Substitutions in a minibinder against DNA polymerase III subunit chi

The target is DNA polymerase III subunit chi from Alphaproteobacteria: MVEISFYHLQKTPLEKSLPRLLEKIYAAGKRIVVLIETEERLRDLDAQLWTYSTQSFLPHGSARDGSPENHPIWLTRTLENPNDASVLVVIEGEEITDFNSFEKCLDLFNGYDEESVRHARKRWQHYRQKGYTLTYWFQDEKSGWCKKEVGQQAISN

The starting binder is: RADVEQKVEQLAPNFYVAIMIRPPEGEGEEPRVTLVLFRRDPNSDDPEDYVLLERVGNLTLEEAREEIARMKAIAERLAREDEAAQ

Here is the predicted structure of the unmutated complex.
């Protein structure tokens, strides 16, 4: 059964936090699908991954690049797994009903947006009722990720 | 599964090209190259903020070599303009 981790963005904006998170997953040798709601956010992330570091960048692709099987990080607006990924990253998304072949799902949401937090709480409650293993991550003062135990106030206003 | 290869090269002060090479999909096919020209964002205090200027995809190796030369000429001109505007 897929493991689901919620990432509560509070200190660092998405454009800074997400490339670093993807880099860690990629460095661990895992392939990734990033599910993004809008074309604007997809293009912003694509540009960020190209320009992430002048010493390296995160190899990635999207529909306009084609050949998803060659891309360890695949950016998409529809739930698919064309690059044989084990990790799904969802940005401000809807509830996922079929996790198919994914082993882990990262659910990222904006903690400084009241509506986003409310929707994330609903997704958390839904997954909990379904019996998924849930982990909650929040940012400390230095924007490091810290873990909370299941059953605490994992998602708060 | 043969993943894309990548590198970044500096073309001029504050200007870089990211080079991504997709391996051939089958026997007799050529690799394909995507190039992204980017620069340090002149409107940001963060030295790690960059702006994507141009993306050119689906190039042969020969086409990519020609395109990098074109991008270098542009980068050098823009870098001189940046220096003059200081």
């Amino acid at each position: 059964m897929v493991e689901i981790s919620f990432y509560h963005l509070q200190k660092t904006p998405l454009e800074k936090s997400l490339p670093r998170l993807l880099e860690k997953i990629y460095a661990a040798g895992k392939r990734i699908v990033v599910l993004i709601e809008t074309e604007e956010r997809l293009r912003d992330l694509d540009a960020q991954l190209w320009t992430y570091s002048t010493q390296s960048f995160l190899p990635h692709g999207s529909a306009r690049d084609g050949s998803p099987e060659n891309h360890p990080i695949w950016l998409t607006r529809t739930l698919e797994n064309p690059n044989d990924a084990s990790v799904l990253v969802v940005i401000e998304g809807e509830e996922i009903t079929d996790f198919n072949s994914f082993e882990k799902c990262l659910d990222l949401f904006n903690g400084y947006d009241e509506e986003s937090v409310r929707h994330a709480r609903k997704r958390w409650q839904h997954y909990r009722q379904k019996g998924y293993t849930l982990t909650y991550w929040f940012q400390d003062e230095k924007s490091g990720w810290c873990k909370k135990e299941v059953g605490q106030q994992a998602i708060s206003n | 599964r043969a993943d894309v290869e990548q590198k970044v090269e500096q073309l001029a002060p504050n200007f870089y090209v990211a080079i991504m090479i997709r391996p051939p999909e089958g026997e007799g096919e050529e690799p394909r190259v995507t190039l992204v020209l980017f620069r340090r964002d002149p409107n940001s205090d963060d030295p790690e903020d960059y702006v994507l200027l141009e993306r050119v995809g689906n190039l042969t190796l020969e086409e990519a070599r020609e395109e990098i030369a074109r991008m270098k000429a542009i980068a050098e001109r823009l870098a001189r303009e940046d220096e003059a505007a200081q």

Every structure and effect described here comes from a computed prediction of the interface, not from measurement.

Would D3E strengthen the binder's grip on the target? No, predicted binding stays roughly where it was. In a binder loop, Asp3 forms a salt bridge with target Arg31 and rests against target Pro72. The longer glutamate keeps the charge and both contacts. The starting design remains the incumbent, the best so far, on which the next mutant is built.

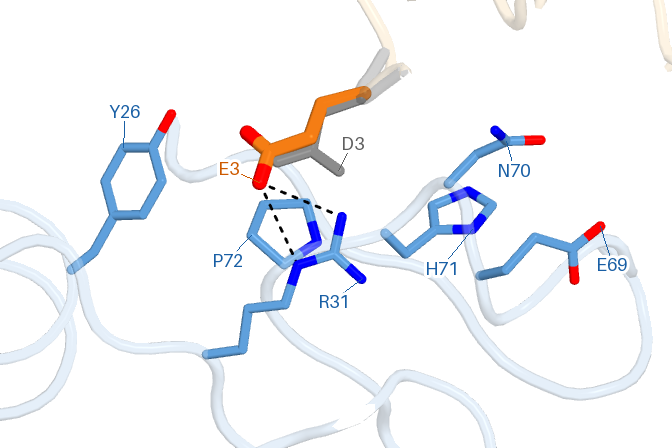
D3E near target Arg31 and Pro72, with the old side chain gray, the new one orange and target residues blue. These views use one predicted model apiece and draw its polar contacts as dashes; the discussion ignores those that don't recur across predictions.

Is F38K likely to improve, impair or maintain binding? It is predicted to improve it greatly. Phe38, on the binder's third strand, lies against target Thr51. Lysine keeps that contact and adds hydrogen bonds to the backbone of target Trp50, Ser53 and Ser56. Its ammonium group probably satisfies carbonyl oxygens exposed where a target helix ends, which a phenyl ring cannot do. This mutant becomes the incumbent.

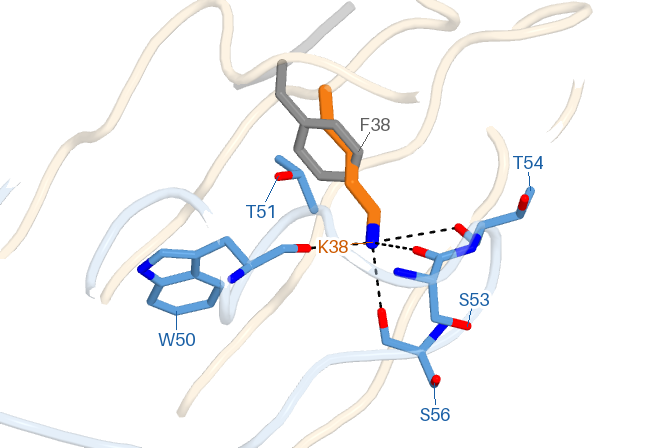
F38K with target Trp50, Thr51, Ser53, Thr54 and Ser56.

If the V4N/V8H/M20I mutant were made, would it lose grip? Yes, its predicted grip loosens sharply. The binder's loop residue Val4 makes a backbone hydrogen bond with target Asn70, while its strand residues Val8 and Met20 both touch target Phe57. The mutant cannot be placed reliably on the target, and the loss cannot be assigned to one substitution. All three are dropped.

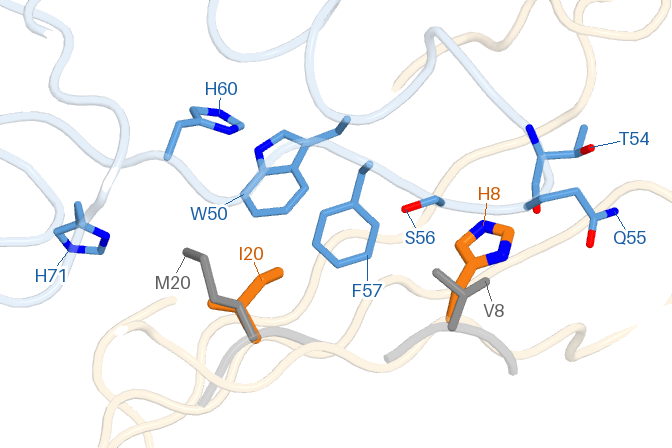
M20I and V8H amid target residues including Trp50, Gln55 and Phe57.

Briefly, what does A18T do to binding? It severely impairs it, by prediction. Ala18, on the binder's second strand, nestles against target Trp50 and Phe57. No dependable bound structure emerges with threonine, whose branch and hydroxyl may suit this aromatic patch less well than a lone methyl group. Alanine stays.

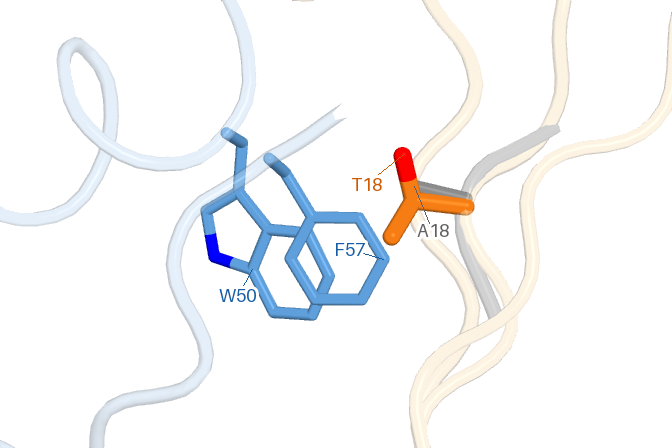
A18T overlaid on the incumbent's pose, beside target Trp50 and Phe57.

Would V36L tighten the binder's hold? No, the modelled hold is far weaker. Val36, on the binder's third strand, also meets target Trp50. Leucine is hydrophobic too but reaches farther, so crowding is a plausible cause, though the mutant's placement is too uncertain to show it. Valine is kept.

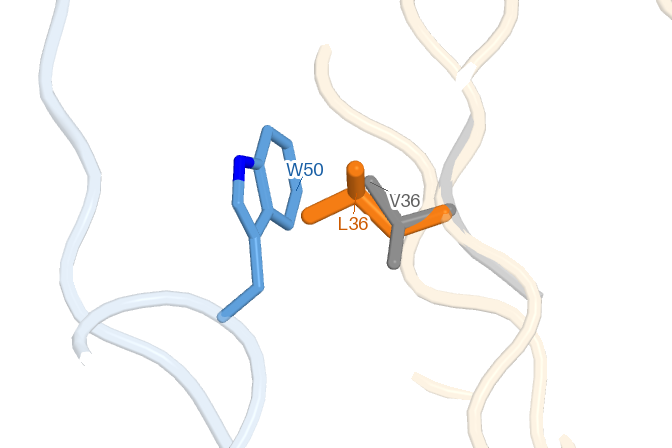
V36L overlaid on the incumbent's pose, beside target Trp50.

Should A18T/K38L/Y50W improve, impair or maintain binding? It is expected to impair it badly. Leucine cannot make the side-chain hydrogen bonds of binder Lys38, and tryptophan enlarges the binder's fourth-strand Tyr50, which touches target Thr54. The new contacts are unresolved. Since A18T is very damaging alone, this rejected mutant says little about the other two substitutions.

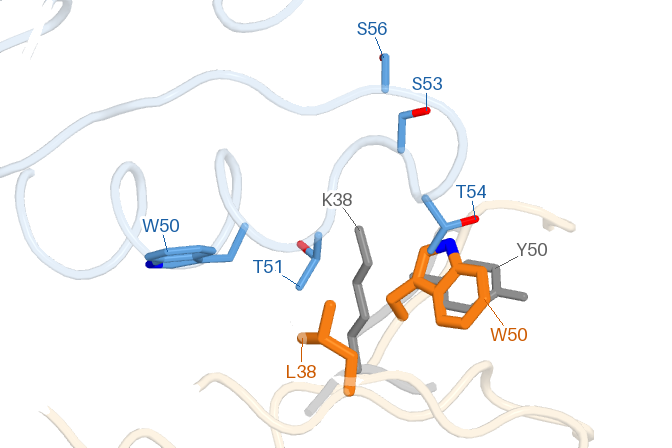
K38L and Y50W with target Trp50, Thr51, Ser53, Thr54 and Ser56.

Would a K38E mutant lose grip on the target? Yes, its computed grip is much looser. Binder Lys38 donates hydrogen bonds to the target backbone, whereas glutamate would offer those oxygens a negative charge and no donor. That probably explains why no convincing complex forms, and lysine stays.

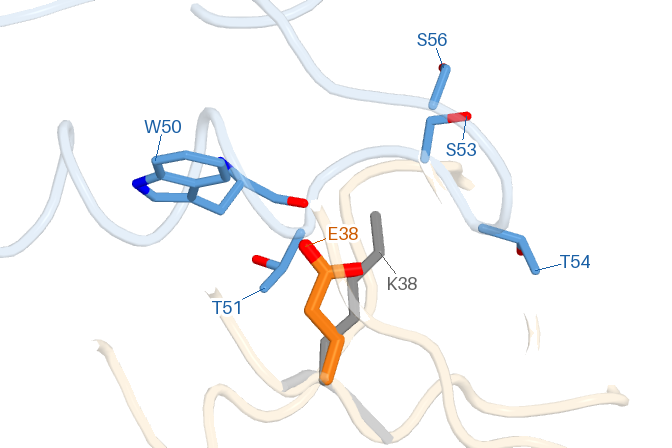
K38E overlaid on the incumbent's pose, near target Trp50, Ser53 and Ser56.

In short, how does V8I affect binding? Predicted binding falls steeply. Val8, on the binder's first strand, fits against target Gln55, Ser56 and Phe57. Isoleucine adds just one carbon yet leaves the binding mode uncertain, suggesting little spare room beside this target loop. The incumbent stands.

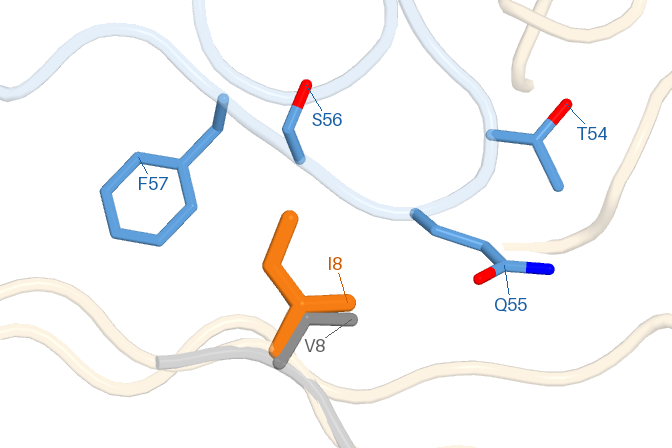
V8I overlaid on the incumbent's pose, along target Thr54 to Phe57.

Would R1M/E48D/L52A strengthen the grip? Yes, it strengthens predicted binding. At the binder's tip, Arg1 touches target Glu69, while methionine finds no lasting partner. In a binder loop, Asp48 preserves the hydrogen bond that Glu48 makes to target Thr54. On the binder's fourth strand, Leu52 leans on target Ala47, whereas alanine only grazes target Thr51. Elsewhere, binder Asp46 gains a salt bridge with target Lys16, and binder Tyr50 reaches target Thr51. This mutant alone cannot show which substitution helps, and all three pass into the new incumbent.

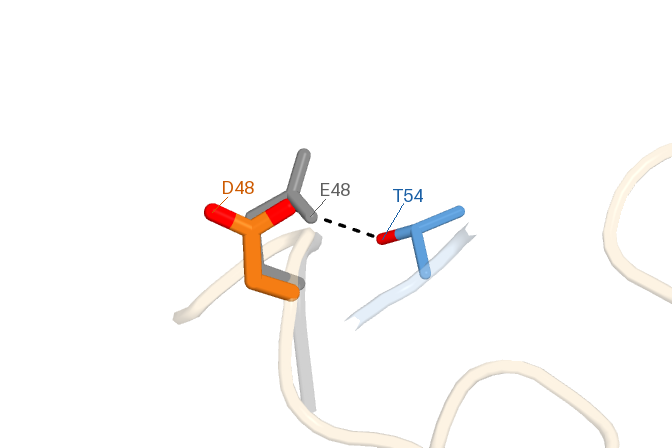
E48D beside target Thr54.

Does the reversal D48E improve, impair or maintain binding? It is predicted to maintain it. Either acid in this binder loop hydrogen-bonds to target Thr54, so E48D is unlikely to explain the preceding gain. The incumbent keeps Asp48.

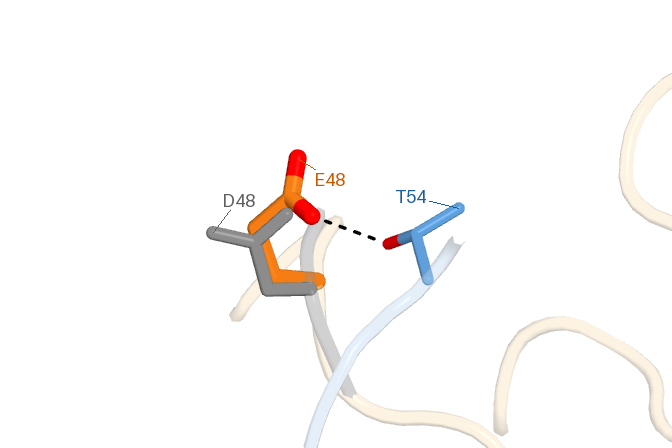
D48E beside target Thr54.

If V8Y were introduced, would the binder lose grip? Yes, the modelled grip slackens greatly. Binder Val8 sits against target Gln55, Ser56 and Phe57, but tyrosine makes no consistent target contact. Binder Tyr16 and Lys38 also lose their contacts with target Thr54, and binder Asp49 loses its salt bridge to target Lys16. As with isoleucine, the larger side chain seems not to fit, and valine stays.

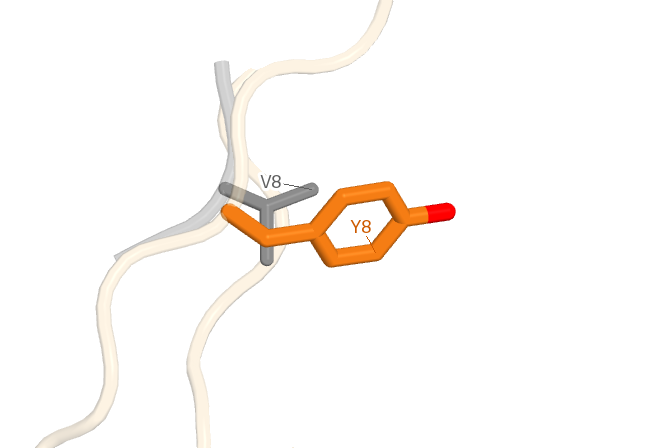
V8Y with the earlier binder overlaid on the new pose and no target residue near enough to draw.

Briefly, what does M1Y/I19F/K38R mean for binding? A large predicted loss. In the incumbent, Met1 has no regular partner, second-strand Ile19 only brushes target Phe57, and Lys38 bonds to the backbone of target Trp50, Ser53, Thr54 and Ser56. Arginine's broad, flat end may not fit where lysine's compact tip does. With three changes and no trustworthy structure, that remains a guess, and none is kept.

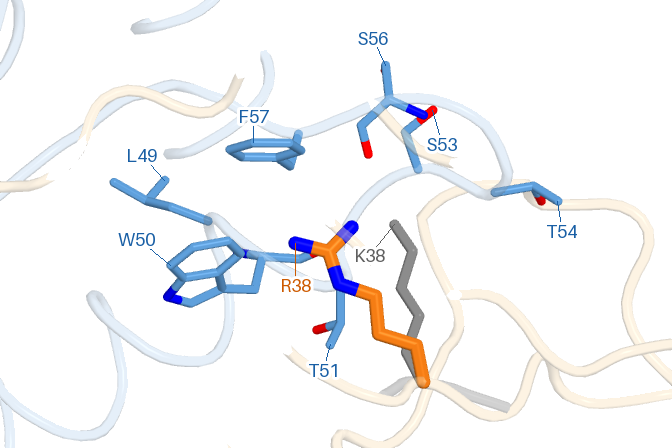
K38R overlaid on the incumbent's pose, near target Trp50, Ser53, Thr54 and Ser56.

Would D3L give a firmer grip? No, the predicted grip is far weaker. Binder Asp3 pairs with target Arg31 beside target Pro72, and leucine, whose own contacts are unresolved, cannot form that salt bridge. Given that glutamate is tolerated, negative charge appears to be what matters. Aspartate is retained.

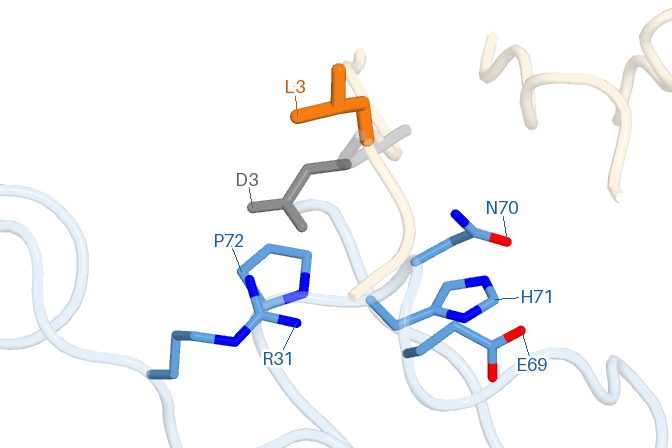
D3L overlaid on the incumbent's pose, near target Arg31 and Pro72.

Is M20I alone likely to improve, impair or maintain binding? It is computed to impair it heavily. Met20, on the binder's second strand, touches target Trp50, Phe57, Pro59 and His60. The mutant has no well-defined placement, perhaps because short, branched isoleucine cannot thread among these rings as methionine does. This substitution could by itself account for the V4N/V8H/M20I result, and it is discarded.

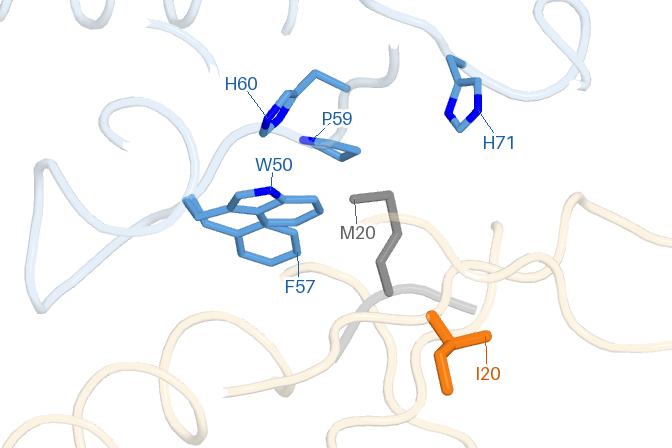
M20I with target Trp50, Phe57, Pro59, His60 and His71.

Would a D3K/M20P/Y50M mutant lose its hold? Yes, its expected hold loosens drastically. Lysine puts a like charge where binder Asp3 pairs with target Arg31. Proline removes the reach of binder Met20 and tends to disrupt strands, while methionine replaces the binder ring lying on target Thr51 and Thr54. No reliable complex emerges, and any of these could contribute. The incumbent is unchanged.

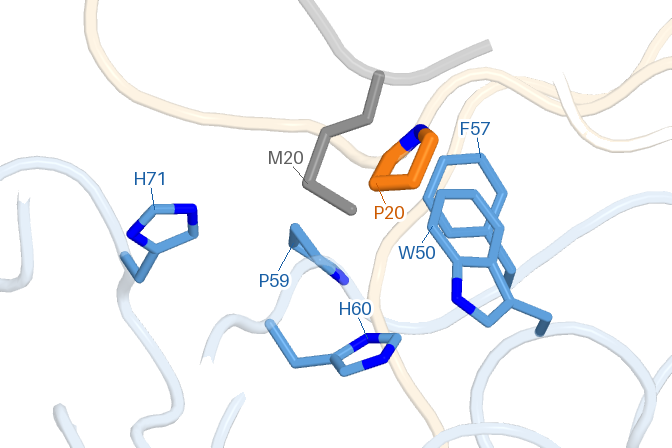
M20P overlaid on the incumbent's pose, near target Trp50, Phe57 and Pro59.

In brief, what does A18S do to binding? It lowers predicted binding sharply. Serine still touches target Trp50 and Phe57, as binder Ala18 does, although binder Lys38 loses its bond to the backbone of target Thr54. These contacts hardly explain so large a drop. Serine and threonine both carry a hydroxyl, so the cost of burying a polar group may underlie both results. Alanine stays.

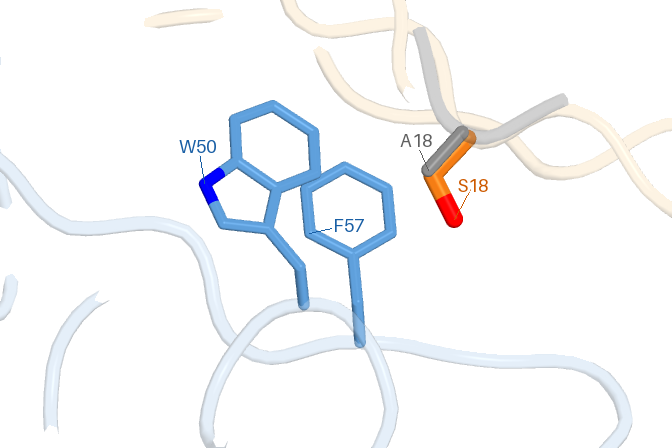
A18S beside target Trp50 and Phe57.

Would A52L strengthen how the binder grips the target? Yes, predicted binding is stronger. Binder Ala52 only skims target Thr51, while the restored leucine reaches Ala47 on the target helix, probably adding useful hydrophobic contact. The gain comes despite losing the salt bridge from binder Asp46 to target Lys16. Together with the neutral D48E result, it points to R1M as the helpful part of R1M/E48D/L52A, though R1M is never tested alone. This mutant becomes the incumbent.

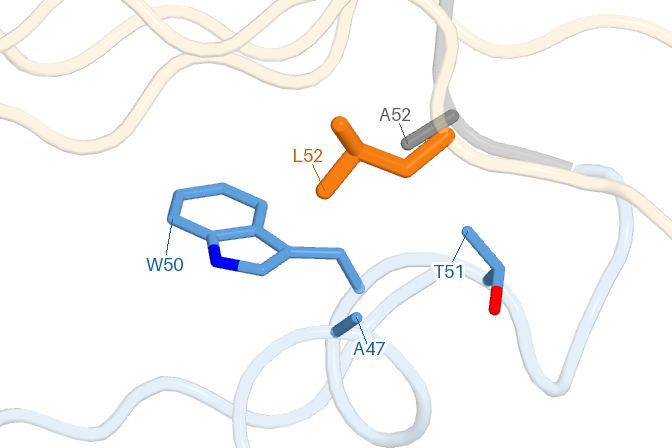
A52L with target Ala47, Trp50 and Thr51.

The best design overall carries R1M/F38K/E48D and is predicted to bind far better than the start: MADVEQKVEQLAPNFYVAIMIRPPEGEGEEPRVTLVLKRRDPNSDDPDDYVLLERVGNLTLEEAREEIARMKAIAERLAREDEAAQ

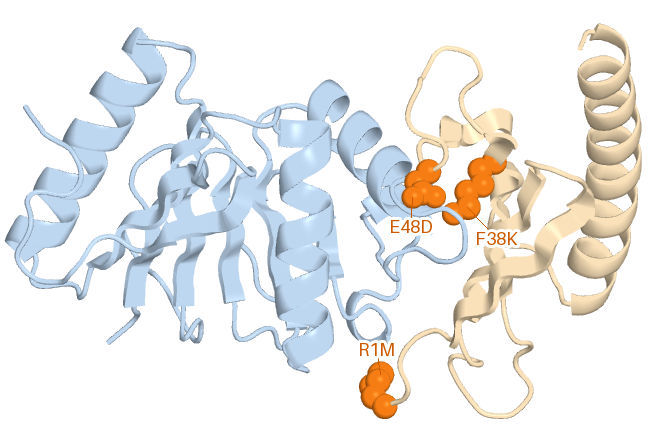
The final complex, with the target pale blue, the binder pale orange and the side chains changed by R1M/F38K/E48D as orange spheres.

The predictions favor a closely fitted nonpolar binder face over target Trp50 and Phe57, made of valine at positions 8 and 36, alanine at 18 and flexible methionine at 20. Beside it, they favor lysine at binder position 38, whose hydrogen bonds to the target backbone accompany the largest gain. Around this core, the binder does best with an acid at 3 facing target Arg31 and leucine at 52 against target Ala47, while either acid serves at 48. The changes to avoid, by the same predictions, are extra bulk at binder positions 8 and 36, a hydroxyl at 18, isoleucine at 20, an acid or phenylalanine at 38, and loss of the negative charge at 3.